# Substitutions in a minibinder against a DUF402 protein

The starting design was a 68-residue minibinder that laid its second and third helices against a DUF402 domain-containing protein from Bacilli. All structures and outcomes here were computed, not measured.

Target: MNHQKIIERKIKYNGEVIEHPCFPLKVLDDELAILYHKITTSFEMPIGNSLLHIPKGSYTVAFYWHYKSYNVYVFRNSKHKVIGLYINIVKETEINTTAVTFKDLIIDIAIRPDGEYAVLDQDELTEPLNQFENGTVNVVLNQLIDSILDIKYFTIRESEKVLRQNRGV

Starting binder: MNLTPEEAAEAMNKVWVALMKKYGATTFREKMDVFLLTFRILRELFPDEKVDEIVKILWEKMEAYENQ

A model of the two together, with the target as the first chain:
């Protein structure tokens, strides 16, 4: 029995729609999805004084919650070692059997395995962060920063569990 | 009191089990909430440089509990 693919549908703040086919590792009704996808093009993110490198051949274990204003990507290399995390601040996450859809709110957090982090893309805002989205993004950002290590350890552990439970990934 | 990482992980596992039972945590949301609370308590009790070692042992104990 093969798993059907599920679409990650990201609606950027400018309205652009980006879709990725993913493999569903776990889907609990409309509340939670944990998806897998391979990284086919390397990329880098600045954290502190250097770049966090995510090489081609890595993969993402991504966590989506209907009821949270964020999602979490856990990046693992081809040897299954965690090489970084990424948190998107979002709204209106919808989960069903064919797709996980969310609206991206520009601000993201990149996180090293040791917990060092950087807040990304603030320079894309056209208004102060404390006014953007009626101040809700700033509130969510502050809550996430306070809980970065807790979220990191939880999602790393859960990503290991779902990967073990899924033989086709 | 200077606990070894093993002793610290055992103590935190007992806290986690007690919270799981007290709140009747069965859904993913409930389990995540209990985990985050347990981990916050851990970070309040133990110095940052010991946290990673304690957590590695704690994860093994948590998995053993879940597989009973």
């Amino acid at each position: 029995m093969n798993h059907q693919k599920i679409i990650e549908r990201k609606i950027k703040y400018n309205g652009e729609v980006i879709e990725h086919p993913c493999f569903p590792l776990k889907v609990l009704d409309d509340e939670l999805a944990i998806l897998y996808h391979k990284i086919t093009t390397s990329f880098e993110m600045p954290i502190g004084n250097s770049l966090l490198h995510i090489p081609k051949g890595s993969y993402t274990v991504a966590f989506y919650w209907h009821y949270k204003s964020y999602n979490v990507y856990v990046f693992r290399n081809s040897k299954h070692k965690v090489i970084g995390l990424y948190i998107n601040i979002v709204k209106e996450t919808e989960i069903n059997t064919t797709a996980v859809t969310f609206k991206d709110l520009i601000i993201d957090i990149a996180i090293r395995p040791d917990g060092e982090y950087a807040v990304l893309d603030q320079d894309e805002l056209t208004e102060p962060l404390n006014q953007f989205e009626n101040g809700t993004v700033n509130v969510v950002l502050n809550q996430l920063i306070d809980s970065i290590l807790d979220i990191k350890y939880f999602t790393i552990r859960e990503s290991e569990k779902v990967l073990r439970q899924n033989r086709g990934v | 009191m200077n606990l070894t990482p093993e002793e610290a992980a055992e103590a935190m596992n007992k806290v986690w089990v007690a919270l799981m039972k007290k709140y009747g945590a069965t859904t993913f949301r409930e389990k995540m909430d209990v985990f985050l609370l347990t981990f916050r308590i851990l970070r309040e009790l133990f110095p940052d440089e010991k946290v990673d070692e304690i957590v590695k042992i704690l994860w093994e104990k948590m998995e053993a509990y879940e597989n009973q």

On binder helix 2, F28, M32 and F35 gathered around target F154, while R40 and R43 paired with the acidic target D150. On helix 3, V51, D52, V55 and W59 met target Y153, and E63 and E66 faced a basic patch comprising target R157, K161 and R164.

## Round 1: F28S+E63D

Predicted affinity rose with F28S+E63D, which became the parent sequence. Serine gave up phenylalanine's packing against target F154 and E158 and only grazed L28 and L32. The shorter acid at 63 switched its salt bridge from target R164 to R157. Either substitution could account for the gain.

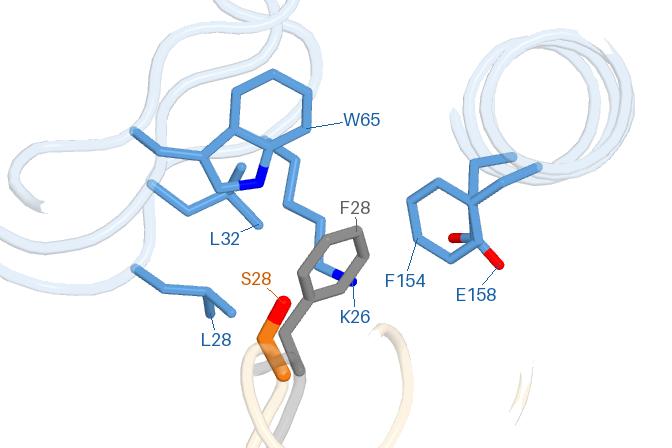
F28S is shown with the old side chain gray, the new one orange, and target K26, L28, L32, W65, F154 and E158 blue. Throughout, dashed lines are the polar contacts of just the one model drawn; some don't hold up in repeat predictions, and the text doesn't count them.

## Round 2: A11F+E60P

A11F+E60P was predicted to stabilize the complex and was carried forward. Neither position, in helices 1 and 3 respectively, steadily touched the target before or after, and binder W59 lost contact with target I156. The contacts do not explain the improvement.

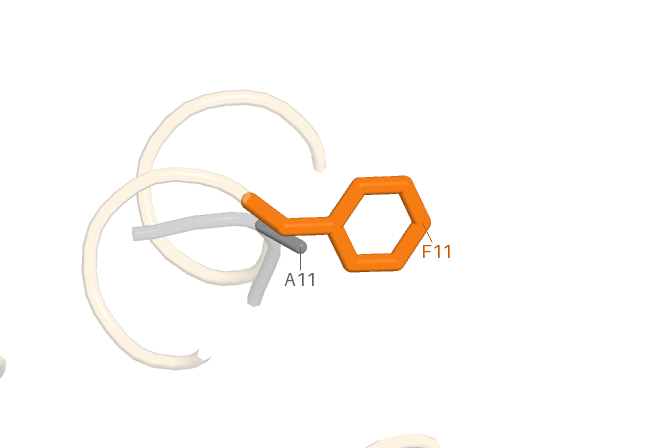
A11F is shown with no target residue close enough to draw.

## Round 3: M32W+E66D

With M32W+E66D, predicted affinity fell sharply, and the binder could not be placed reliably. M32 had nestled against target W65, K68 and F154, while E66 had paired with target R157 and K161. Tryptophan may have been too bulky, or aspartate too short.

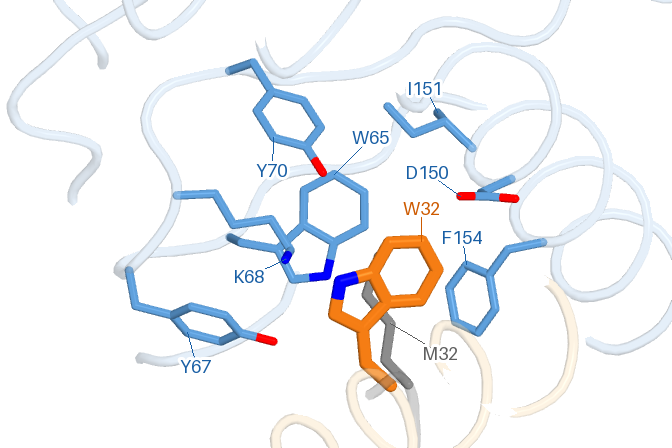
M32W appears beside target W65, K68 and F154.

## Round 4: F35V+L36W

F35V+L36W was predicted to destabilize the complex greatly, leaving its geometry uncertain. On helix 2, F35 had covered target Y153, F154 and R157, and L36 had touched target D150. Losing an aromatic ring, or adding bulk next door, may have spoiled the fit.

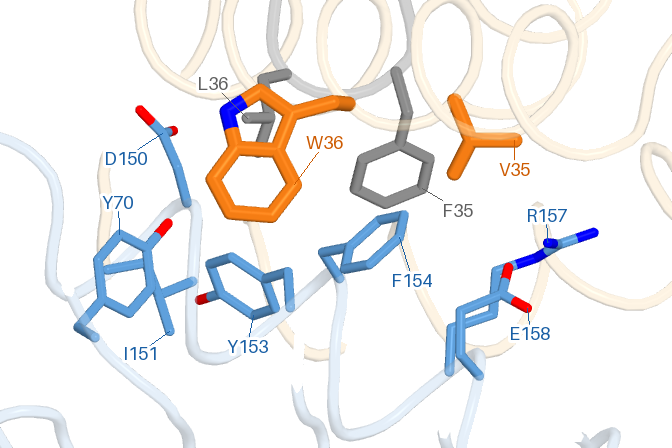
F35V+L36W is shown with target D150, Y153, F154 and R157.

## Round 5: R29L+W59A

Predicted affinity was far lower for R29L+W59A, and no dependable arrangement emerged. R29 had rested on target Y67, and W59 on target Y153 and R157. Alanine offers little of tryptophan's packing surface, although removing the arginine may also have mattered.

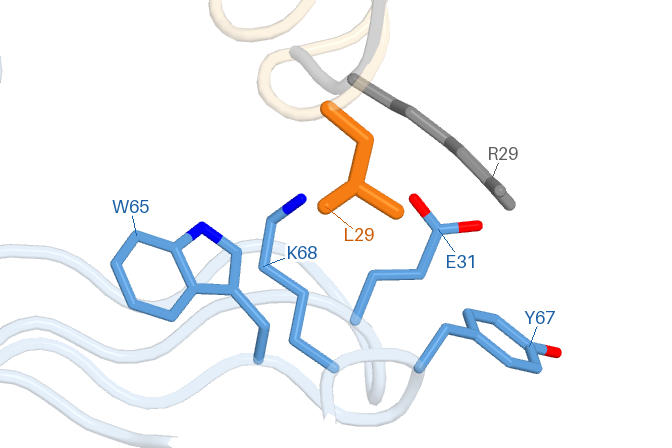
R29L appears near target E31, W65, Y67 and K68.

## Round 6: F39M

F39M alone raised predicted affinity and joined the parent sequence. Methionine kept this helix 2 position's contacts with target D150 and Y153. Binder R40 gained a backbone hydrogen bond to target D150, W59 regained target I156, and D63 added a salt bridge to target R164. The flexible side chain perhaps let the helices settle better.

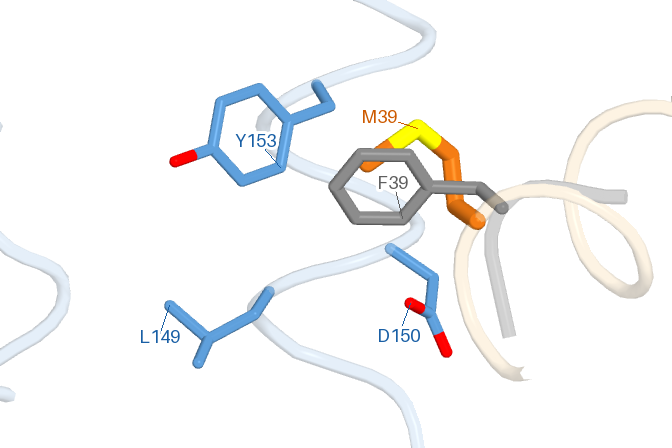
F39M is shown against target L149, D150 and Y153.

## Round 7: E66G

Predicted affinity dropped steeply with E66G. Glycine lost the salt bridges to target R157 and K161, and the binder shifted, bringing its K31 against target F154 and E158 but also near the like-charged K161. The glutamate probably anchored this end of helix 3.

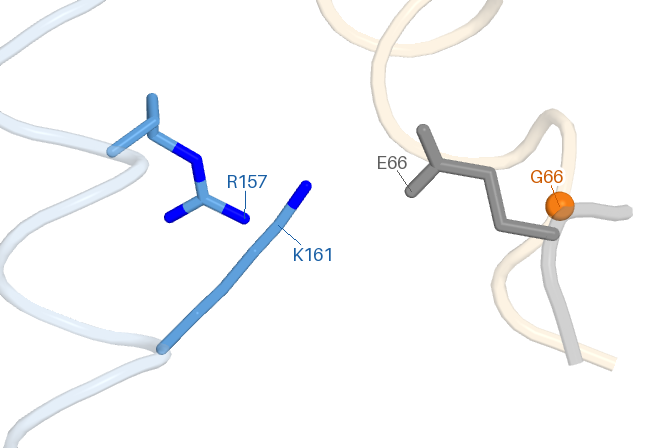
E66G appears with target R157 and K161.

## Round 8: V51S+E66D

V51S+E66D was predicted to destabilize the complex severely. Serine lost valine's hydrophobic contact with target Y153. In the repositioned binder, D66 kept target K161 but lost R157 and approached the like-charged E158, suggesting that reach mattered as well as charge.

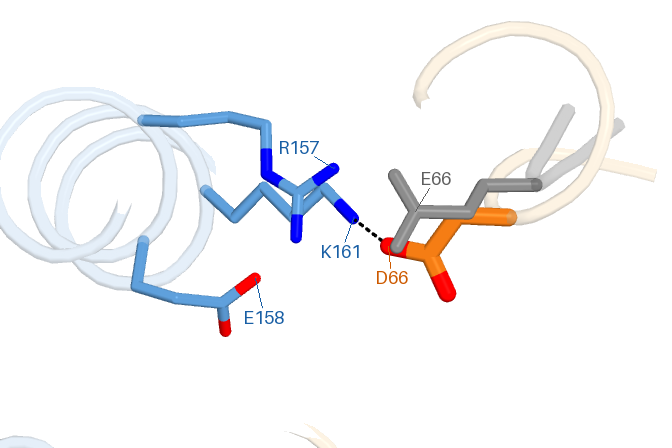
E66D is shown with target R157, E158 and K161, the old binder overlaid on the new pose.

## Round 9: M32W+D63E

M32W+D63E gave much lower predicted affinity. Tryptophan retained target F154 but traded W65 and K68 for L32. E63 kept target R164, lost R157 and touched K161, while binder R40 let go of target D146. Together with round 3, this cast suspicion on M32W without isolating it.

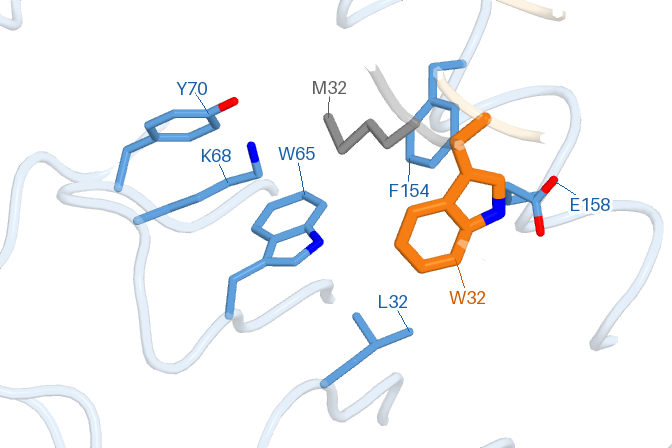
M32W appears among target L32, W65, K68 and F154.

## Round 10: R29W+R43Y

Predicted affinity plunged with R29W+R43Y, and the binder's placement became unreliable. R29 had lain against target Y67, while R43 had touched target L149 and paired with D150. Neutral tyrosine cannot form that salt bridge, a plausible part of the loss.

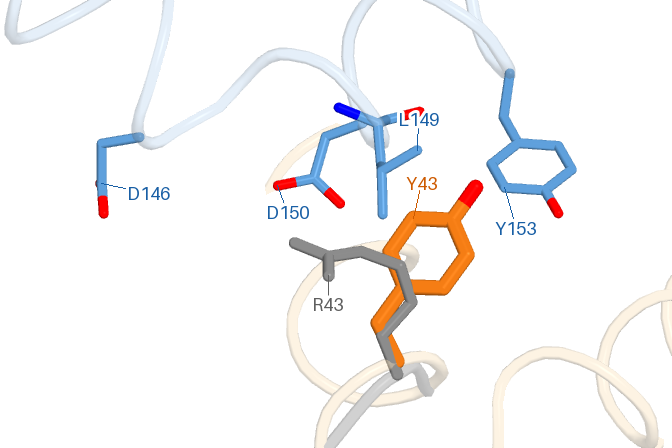
R43Y is overlaid on the earlier pose beside target D146, L149, D150 and Y153.

## Round 11: W59F+D63E

W59F+D63E left predicted affinity essentially unchanged, so the parent sequence stayed. The smaller ring still met target Y153 and R157, though not I156. E63 paired only with target R164, and binder M62 lost target R157. These lost contacts seemed dispensable here.

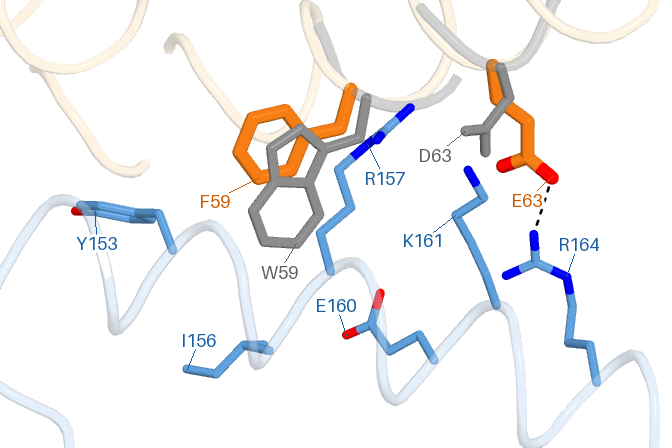
W59F+D63E is shown with target Y153, I156, R157 and R164.

## Round 12: M39R+M62T

M39R+M62T was predicted to destabilize the complex markedly and yielded no trustworthy placement. M39 had packed against target D150 and Y153, and M62 against target R157. Arginine may have been hard to bury despite the nearby acid, and threonine is shorter and less suited to helices than methionine.

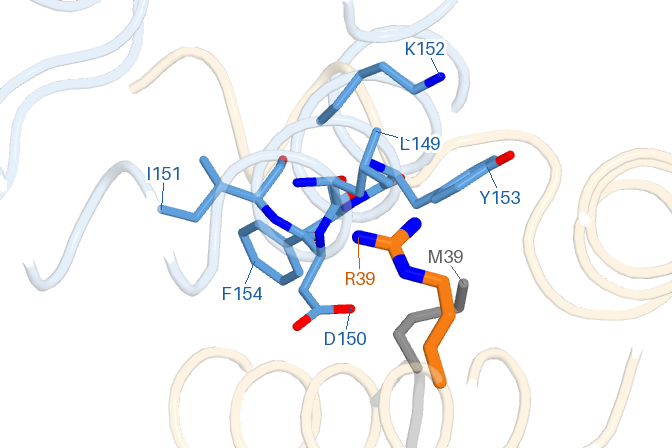
M39R is overlaid on the earlier pose near target D150, K152 and Y153.

## Round 13: K56R+W59F

Predicted affinity held about level with K56R+W59F, which was not kept. Position 56 had no lasting target contact with either side chain. F59 again retained target Y153 and R157 without I156, suggesting that a smaller aromatic ring sufficed.

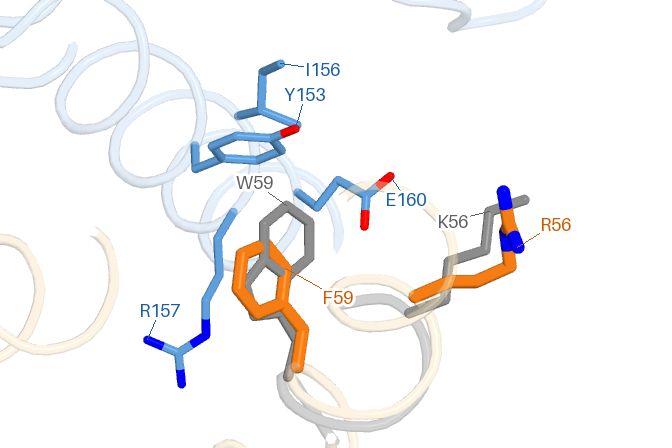
K56R+W59F appears with target Y153, I156, R157 and E160.

## Round 14: R43H

R43H by itself lowered predicted affinity sharply. Histidine kept target L149 and added Y153 but lost the salt bridge to D150, while binder M62 slipped off target R157. Packing apparently could not replace arginine's long, positively charged side chain.

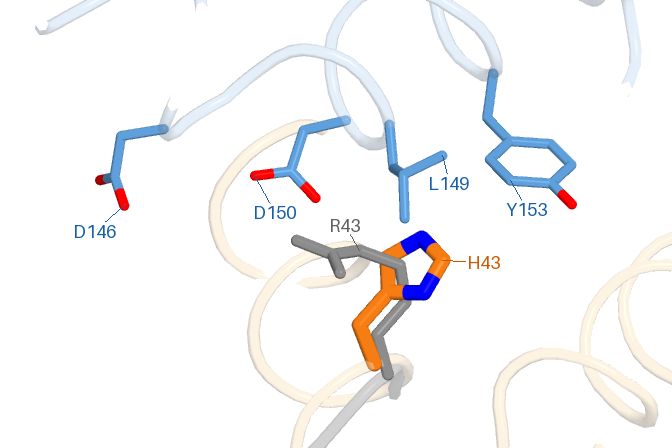
R43H is shown beside target D146, L149, D150 and Y153.

## Round 15: D52Y+E66Y

For D52Y+E66Y, predicted affinity was far lower. Y52 lost aspartate's hydrogen bond to target Y153 and merely brushed L149. In a shifted pose, Y66 hydrogen-bonded to target E158 and leaned on K161, probably a poor exchange for glutamate's salt bridges.

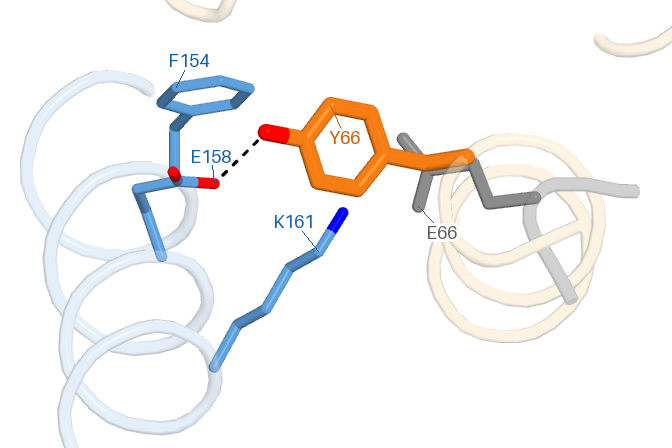
E66Y appears with target F154, E158 and K161, the old binder overlaid on the new pose.

## Round 16: F35A+E66D

A large fall in predicted affinity followed F35A+E66D. Alanine lost target Y153 and F154 and scarcely reached R157 and E158, while D66 paired only with target K161. Binder M32 also left target W65 and K68. Weaker packing and weaker charge pairing may each have contributed.

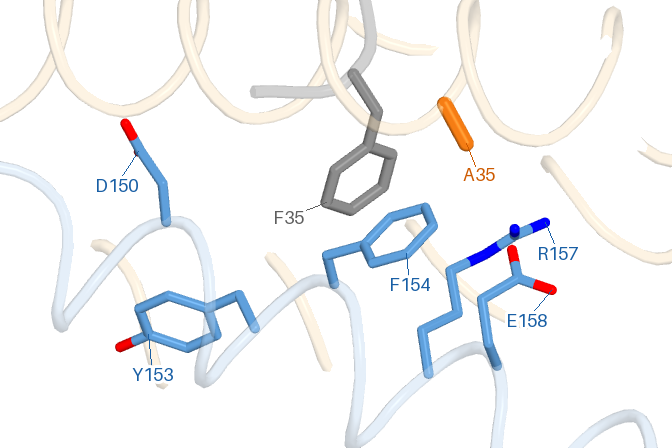
F35A is shown with target Y153, F154, R157 and E158.

## Round 17: R29E+F35I

R29E+F35I was predicted to destabilize the complex and was set aside. E29 exchanged packing on target Y67 for a salt bridge to target K68 and a backbone hydrogen bond to target E31. I35 held target F154 but lost Y153 and R157, which may have outweighed the new polar contacts.

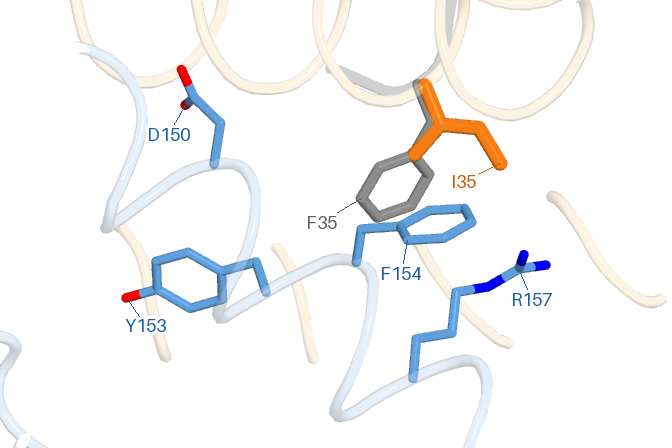
F35I appears against target D150, Y153, F154 and R157.

## The final design: A11F+F28S+F39M+E60P+E63D

The best design was the parent sequence from round 6, with a confidently modelled interface and much higher predicted affinity than the start.

Final binder: MNLTPEEAAEFMNKVWVALMKKYGATTSREKMDVFLLTMRILRELFPDEKVDEIVKILWPKMDAYENQ

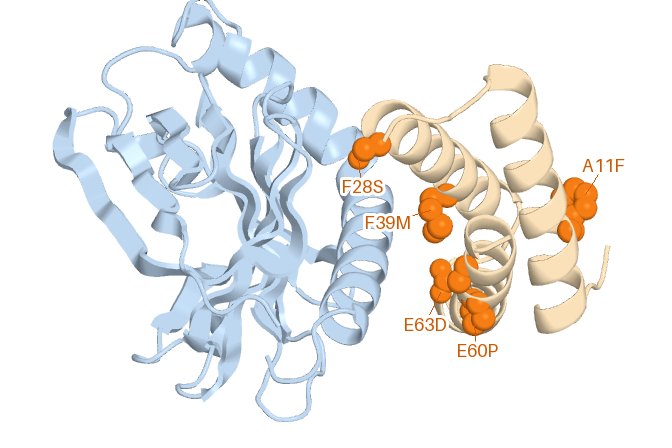
The final complex shows the target in pale blue, the binder in pale orange, and the substituted side chains as orange spheres.

## What this target wants from a binder

The predictions favored a hydrophobic center flanked by complementary charges. In the center, they preferred methionine at binder position 39 over phenylalanine, against target D150 and Y153. Paired substitutions suggested keeping methionine at 32 and aromatic rings at 35 and 59 to cover target Y153 and F154, with either tryptophan or phenylalanine serving at 59.

On one flank, binder R40 and R43 met the acidic patch at target D146 and D150. On the other, an acid at 63 and glutamate at 66 met target R157, K161 and R164. Single substitutions gave the clearest support to R43 and E66.

The predictions argued against removing those charges and, less directly, against shortening 66, shrinking 35, cutting 59 to alanine, putting tryptophan at 32 or 36, or charging 39.